User: The site on this target combines the edge of a beta sheet, whose backbone needs hydrogen-bond partners, with an acidic helix and a loop of mixed nonpolar and charged residues. How does a binder satisfy all three? The target is a large polyvalent protein associated domain-containing protein from Eubacteriales, possibly just one domain of it, and the design is a 92-residue minibinder.

Target sequence: MSDIEEILAALTPKWFDRATVYTGSEGEFRYRFRREKETVSAAVYTRLCYEKAEDVEEREFPRDEQGVESLRQWVAERYQSFLSSNKG

Starting binder: HLPFRLKIGERALVISRSGKVGLLVEKKPGRVRFTIGWMKDGELEVYVNSFPVEKPYVELEEVKRNVIKWLKETLIWEEVKPEMEEIFKLMQ

In silico complex, binder last:
Amino acid sequence: MSDIEEILAALTPKWFDRATVYTGSEGEFRYRFRREKETVSAAVYTRLCYEKAEDVEEREFPRDEQGVESLRQWVAERYQSFLSSNKG
Amino acid sequence: HLPFRLKIGERALVISRSGKVGLLVEKKPGRVRFTIGWMKDGELEVYVNSFPVEKPYVELEEVKRNVIKWLKETLIWEEVKPEMEEIFKLMQ
């Protein structure tokens, strides 16, 4: 299991109480979560940082069990799409 | 004699003296995960990444090289450099 798969599997609504911003990478694939009051903003991009990347895709999810599941599925799908687009 | 070697299943947490930056390193089968916690403007920001290490252990120089590389690629290095250099010194 890759690191991103382990991290996504561990997400729960309470998990997001640990930090305001959580940023990670899996190779050149990058993701960022920002905790809001009732939602979580999730972003994916491929280089530099969230503030300077030109290819940011971003989406908000409710901070409940269904929203976290949707977030998990969306990020996993984006990661798989990234892997397919960046093969060799 | 050897300053730092982390074997599979082991982890090391080192925090700068100011408490503003911390580095957690975890050796896993085939990879190393590192997590950086940074108290930036009163809020905790967390950064995580991994790099492959097929050997059943990792030494400090390999951790340092990969952490710095990623911090530079994400444009964080210059902001945390003094704290990170202290952390690496403490790991020796």

Expert: All structures and binding effects here are computed, and none is measured. The binder lays its fifth strand along the target's sheet, with binder L44, V46 and V48 making backbone hydrogen bonds to the target stretch from T20 to S25. Binder K28, R31 and R33 face the acidic helix, which carries target D3 and E6. Binder W70, E73 and L75 reach target S25, R30, L48 and K52. This design is the first running best.

User: Does V48S cost us anything in binding?

Expert: Yes, a great deal of predicted binding is lost. Binder V48 rests against target I7 and Y22 while its backbone pairs with target T23 and S25. With serine, no reliable bound arrangement emerges. Serine can make the same backbone bonds, so the likely problem is its small, polar side chain and weaker preference for strands.

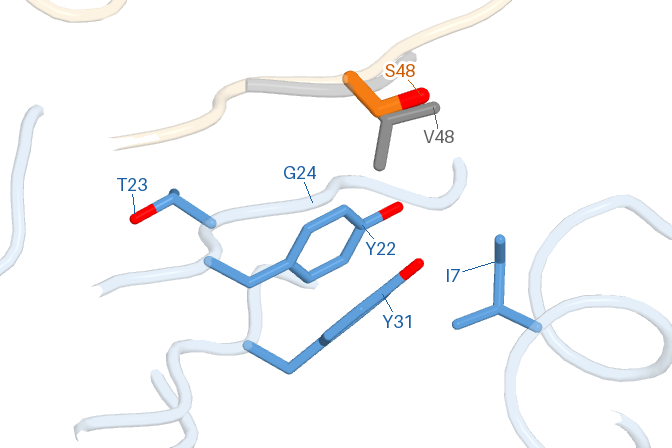
V48S beside target I7, Y22 and T23, with the old side chain gray, the new one orange and target residues blue. Each close-up shows one of several predicted models, with close polar atoms joined by dashes; only those that persist from model to model count as bonds in the text.

User: Any binding benefit from L75E?

Expert: None, it is a large predicted liability. L75, in a binder loop, lies against target L48 and K52, and the glutamate variant cannot be placed on the target with confidence. A nearby lysine might seem to invite an acid, but nonpolar contact apparently matters more here.

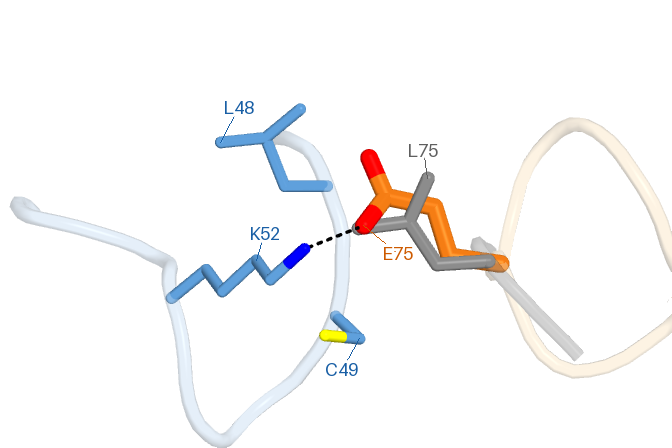
L75E with target L48, C49 and K52.

User: V48T: good idea or bad idea for binding?

Expert: Bad idea; predicted binding drops. Threonine keeps the backbone bonds and the contact with target Y22 but loses target I7. It shares valine's branched shape, which may be why it does less harm than serine, yet its hydroxyl seems a poor substitute for a methyl group.

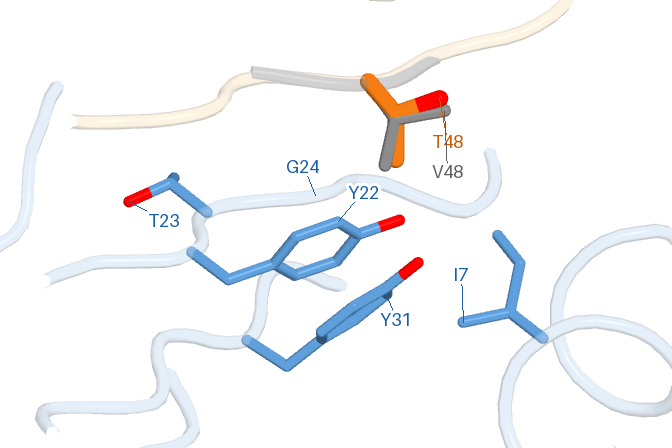
V48T with target I7, Y22 and T23.

User: What does E45S do to binding?

Expert: It weakens modelled binding. Binder E45, on the pairing strand, leans on target V21, which serine hardly reaches. The useful part of this glutamate is probably its carbon stem, since no salt bridge to the target is involved.

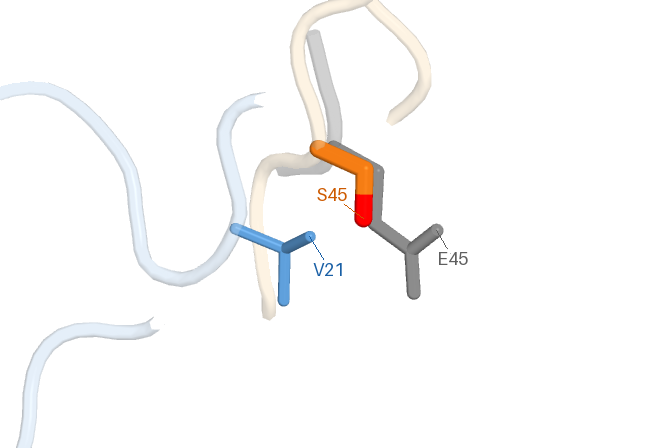
E45S with target V21.

User: Can you tell me whether T74E makes this a weaker binder?

Expert: Not weaker, just about equivalent in the prediction. T74, in the binder's first helix, only grazes target R30, L48 and C49. Glutamate forms a salt bridge with R30, and binder N49 gains a hydrogen bond to target S25. However, binder W70 loses its hold on S25, and binder L75 leaves target L48. The gains and losses may cancel, and the mutation is not kept.

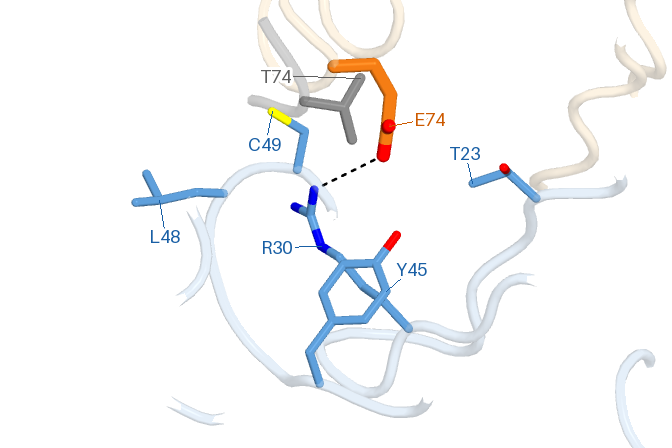
T74E with target R30, L48 and C49.

User: Which better describes the K28L variant: a stronger binder than the running best, or a weaker one?

Expert: A weaker one, by prediction. K28, on the binder's third strand, forms a salt bridge with target E6, whereas leucine finds no lasting contact. Packing also disappears between binder R31 and target D3, and between binder L75 and target K52. Removing a positive charge opposite the acidic helix is a plausible cause.

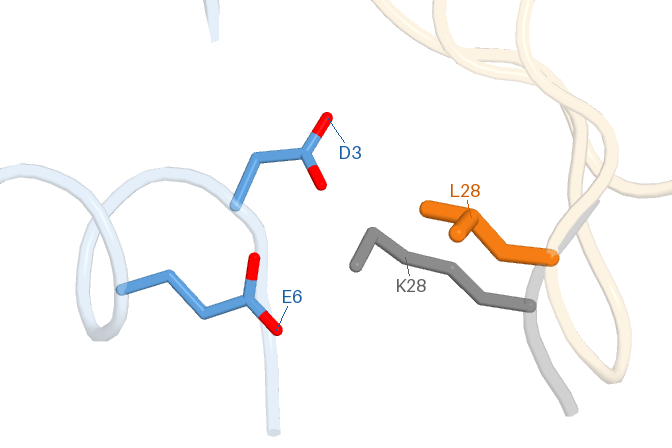
K28L with target D3 and E6.

User: Does L44H cost us any binding?

Expert: No cost; predicted binding holds. Binder L44, on the pairing strand, touches target A19 and makes a backbone bond with target T20. Histidine keeps both and adds hydrogen bonds to the backbone of target R18 and V21. These bring no clear gain, perhaps because they only replace bonds to water, so leucine stays.

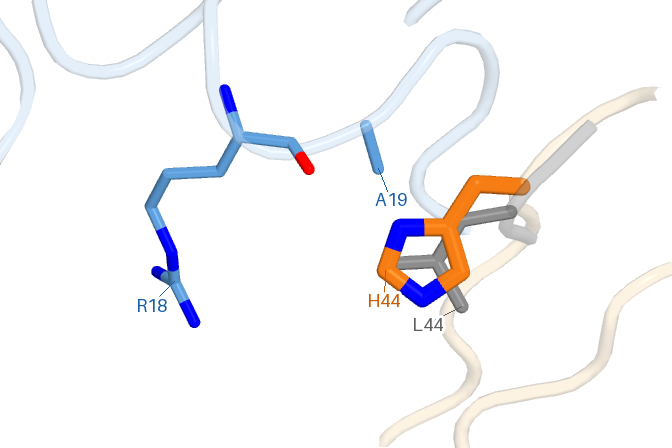
L44H with target R18 and A19.

User: Any binding benefit from R33H?

Expert: None. The computed loss is large. R33, on the binder's fourth strand, lies against target D3 and forms salt bridges with both D3 and E6. With histidine, no dependable complex is predicted. Being shorter and mostly neutral, histidine probably cannot engage the two acids as arginine does.

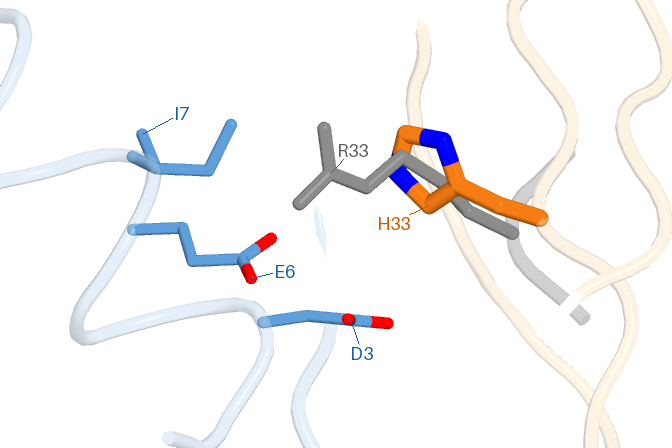
R33H with target D3, E6 and I7.

User: K28Y: good idea or bad idea?

Expert: Bad idea; expected affinity falls. Tyrosine gives up the salt bridge to target E6 without settling against anything else on the target, and binder R31 again loses its packing against target D3. Aliphatic and aromatic replacements both fall short, which points to lysine's charge as the useful feature.

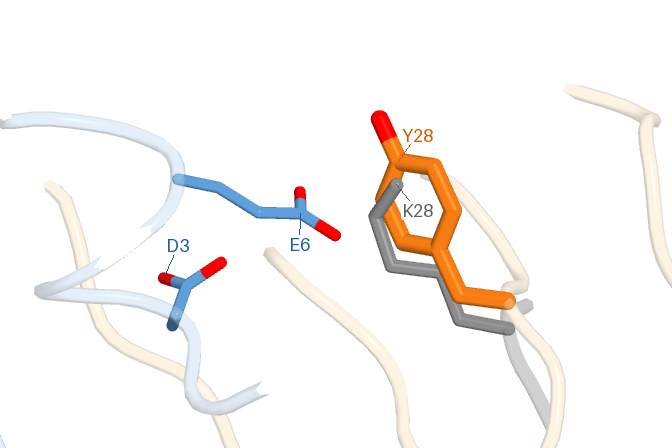
K28Y with target D3 and E6.

User: What does W70F do to binding?

Expert: Nothing notable; modelled binding holds steady. W70, in the binder's first helix, touches target S25 and hydrogen-bonds to it. Phenylalanine lacks the ring NH and only brushes target S25 and R30, and the bridge from binder K28 to target E6 also goes. Tryptophan stays, though its hydrogen bond looks dispensable. The K28 bridge alone may also not explain why replacing that lysine hurts.

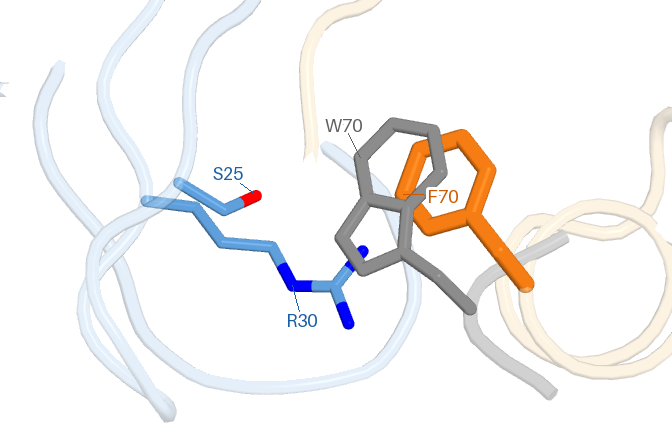
W70F with target S25 and R30.

User: I wonder whether L75A makes this a weaker binder.

Expert: Yes, it is predicted to be weaker. Alanine still touches target K52 and picks up target C49, but it no longer reaches target L48, and binder W70 stops packing against target S25. A lone methyl group seems too small to do leucine's job.

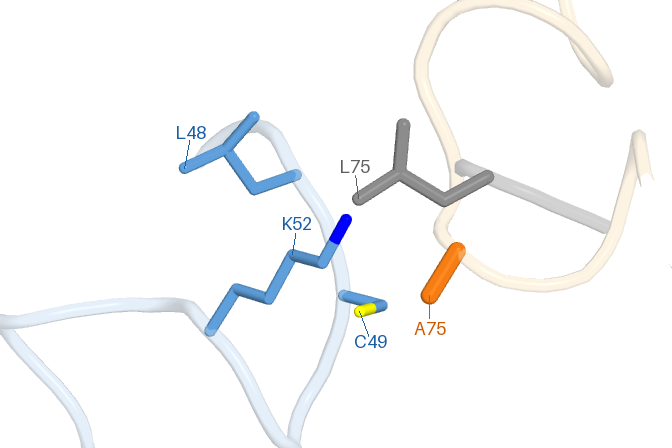
L75A with target L48, C49 and K52.

User: Is the L75Q variant stronger than the running best, or weaker?

Expert: Weaker, in the model. Glutamine stays against target K52 and adds a hydrogen bond to it, but contact with target L48 is lost, as is the bridge from binder K28 to target E6. The new polar bond apparently does not repay the lost nonpolar contact.

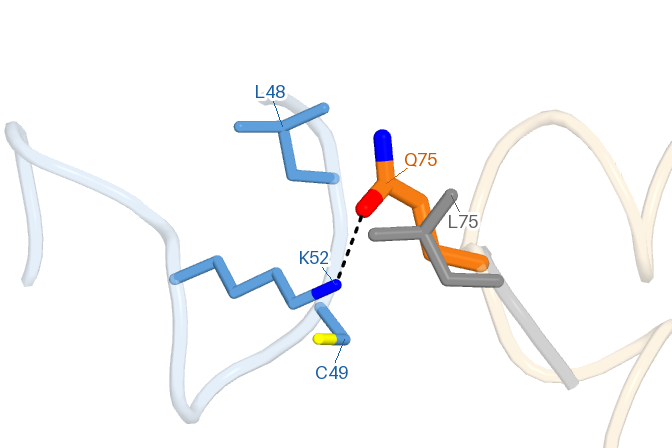
L75Q with target L48, C49 and K52.

User: Does L75K cost us anything?

Expert: Yes, predicted binding falls sharply. Leucine's contacts with target L48 and K52 give way to a complex too uncertain to interpret. Repulsion from K52 could contribute, but glutamate is also very damaging. The simpler inference is that this spot favors a sizeable nonpolar group and tolerates charge of either sign least.

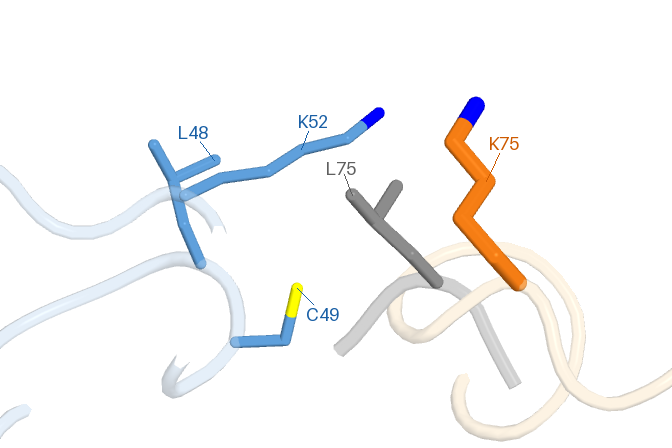
L75K with target L48, C49 and K52.

User: Any binding benefit from N49R?

Expert: Yes, a large predicted benefit, and this variant becomes the running best. Binder N49, on the pairing strand, simply rests against target S25, while arginine hydrogen-bonds to it. That bond may help, but the contacts do not explain so large a gain. The arginine sits near the like charge of target R30, binder R31 and R33 lose packing against target D3, and R31 loses its bridge to target E6.

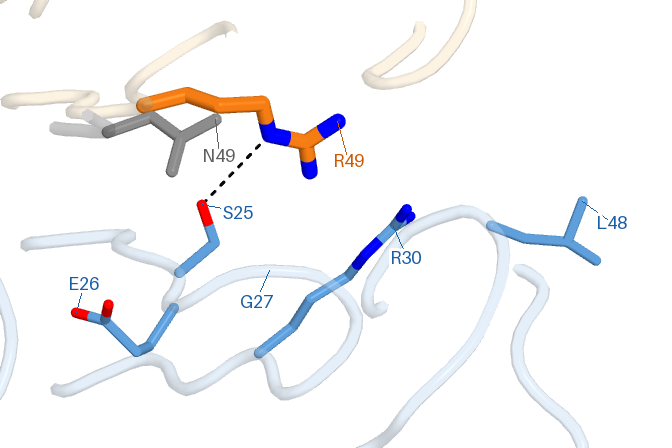
N49R with target S25, E26 and R30.

User: E73Q, on top of N49R: good idea or bad idea?

Expert: Bad idea; computed binding drops steeply. In the running best, E73 on the binder's first helix forms a salt bridge with target R30 and touches target L48. Glutamine keeps no stable target contact, and binder R49 loses its bond to target S25. Since the two side chains are similar in size, charge is the likely difference. The acid may also help binder R49 and target R30 sit close together.

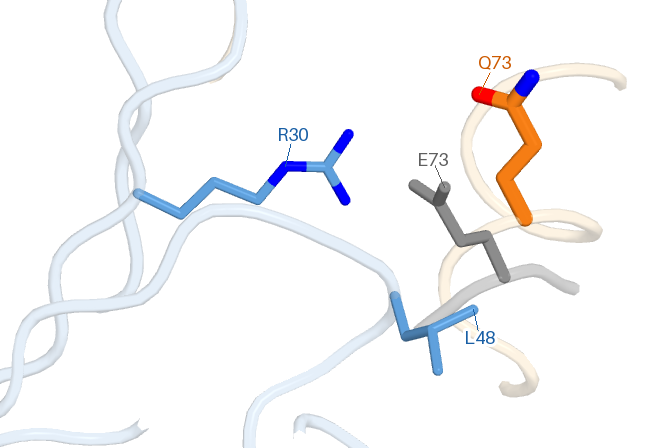
E73Q with target R30 and L48.

User: What does L44Y do to binding?

Expert: Nothing notable; predicted binding matches the running best, which keeps leucine. Tyrosine preserves the contact with target A19 and the backbone bond to target T20, and adds one to target V21. With leucine, histidine and tyrosine all serving, this position seems to rely more on its backbone than on a particular side chain.

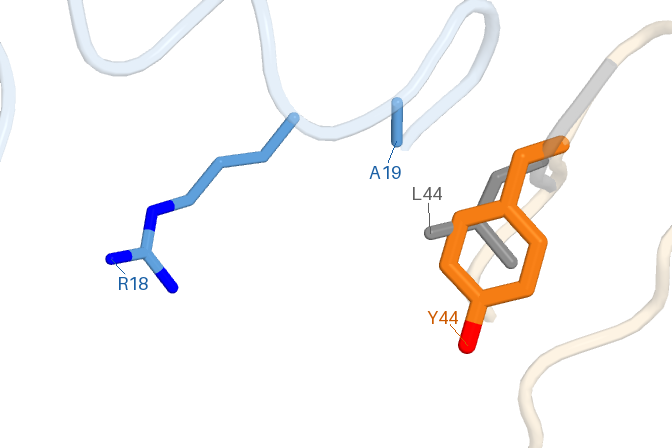
L44Y with target R18 and A19.

User: Can you tell me whether R49Y makes the binder weaker?

Expert: Yes, far weaker by prediction. Tyrosine lies against target S25 without arginine's hydrogen bond. Binder R31, L44 and W70 gain packing against target D3, R18 and T23, respectively, while binder L75 loses target K52. Asparagine and tyrosine both trail arginine by a wide margin, suggesting that its flexible reach and charged, hydrogen-bonding tip matter more than bulk.

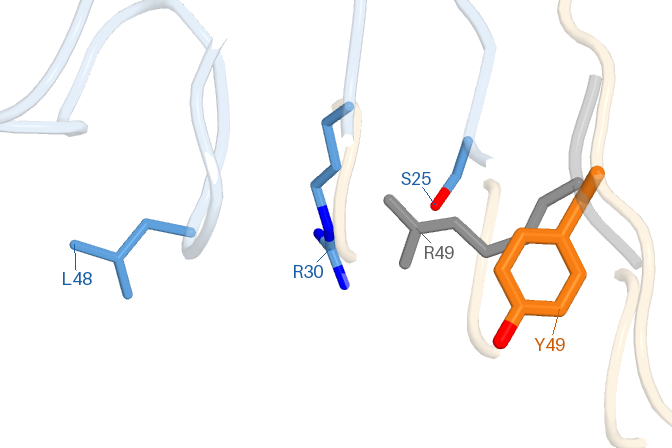
R49Y with target S25, R30 and L48.

User: Which better describes T74E now that R49 is present: stronger than the running best, or weaker?

Expert: Stronger, as predicted, and the mutation is kept. Here binder T74 only grazes target C49, and glutamate makes just glancing contact with target T23, C49 and E51, so the contacts offer no clear explanation. The same mutation is neutral in the starting design, which suggests that its value depends on binder R49, perhaps through local charge balance.

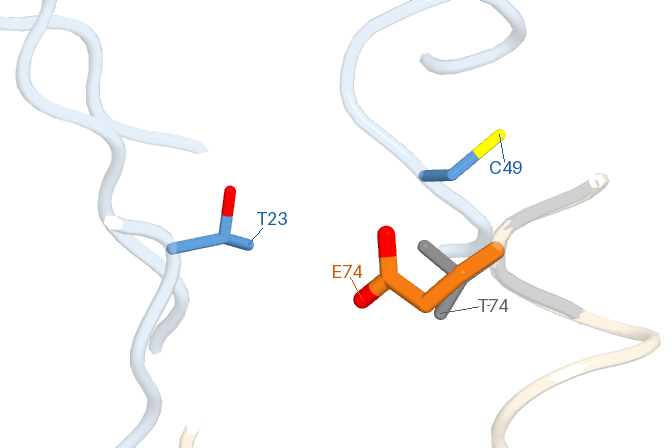
T74E with target T23 and C49.

User: Which design is best overall?

Expert: The N49R+T74E variant. It is predicted to bind far better than the start, and its interface is modelled with confidence.

Final binder: HLPFRLKIGERALVISRSGKVGLLVEKKPGRVRFTIGWMKDGELEVYVRSFPVEKPYVELEEVKRNVIKWLKEELIWEEVKPEMEEIFKLMQ

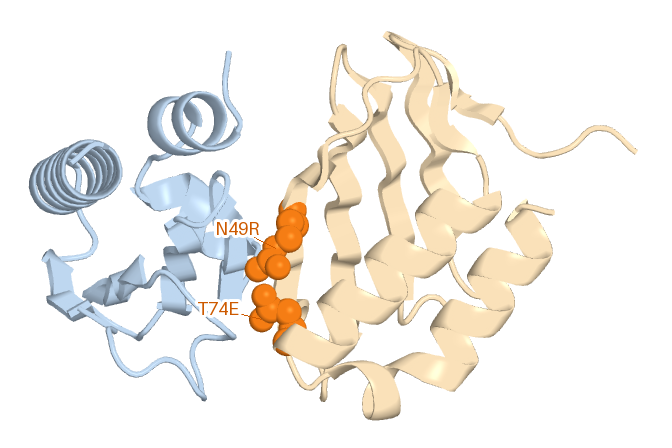
The whole final complex, with the target pale blue, the binder pale orange and the N49R+T74E side chains as orange spheres.

User: What does this target want from a binder?

Expert: The predictions favor a binder strand paired with the target's sheet edge through positions 44, 46 and 48. On that strand they favor nonpolar, branched valine at 48 against target Y22, a side chain at 45 long enough to reach target V21, and arginine at 49 bonding to target S25.

Opposite target D3 and E6, they favor positive charge, notably binder R33, with R31 alongside. Lysine is also preferred at binder 28 in the starting design, although its salt bridge is absent from the final model. Near target R30, they favor acids on the binder: E73 for the salt bridge, and E74 once R49 is present. Binder 75 does best as leucine against the target loop that carries K52.

Binder positions 44 and 70 tolerate the ring-bearing replacements tried. The changes to avoid on the binder are polar residues at 48, shortening 45, tyrosine at 49, removing the charge at 28, 33 or 73, and making 75 small, polar or, above all, charged.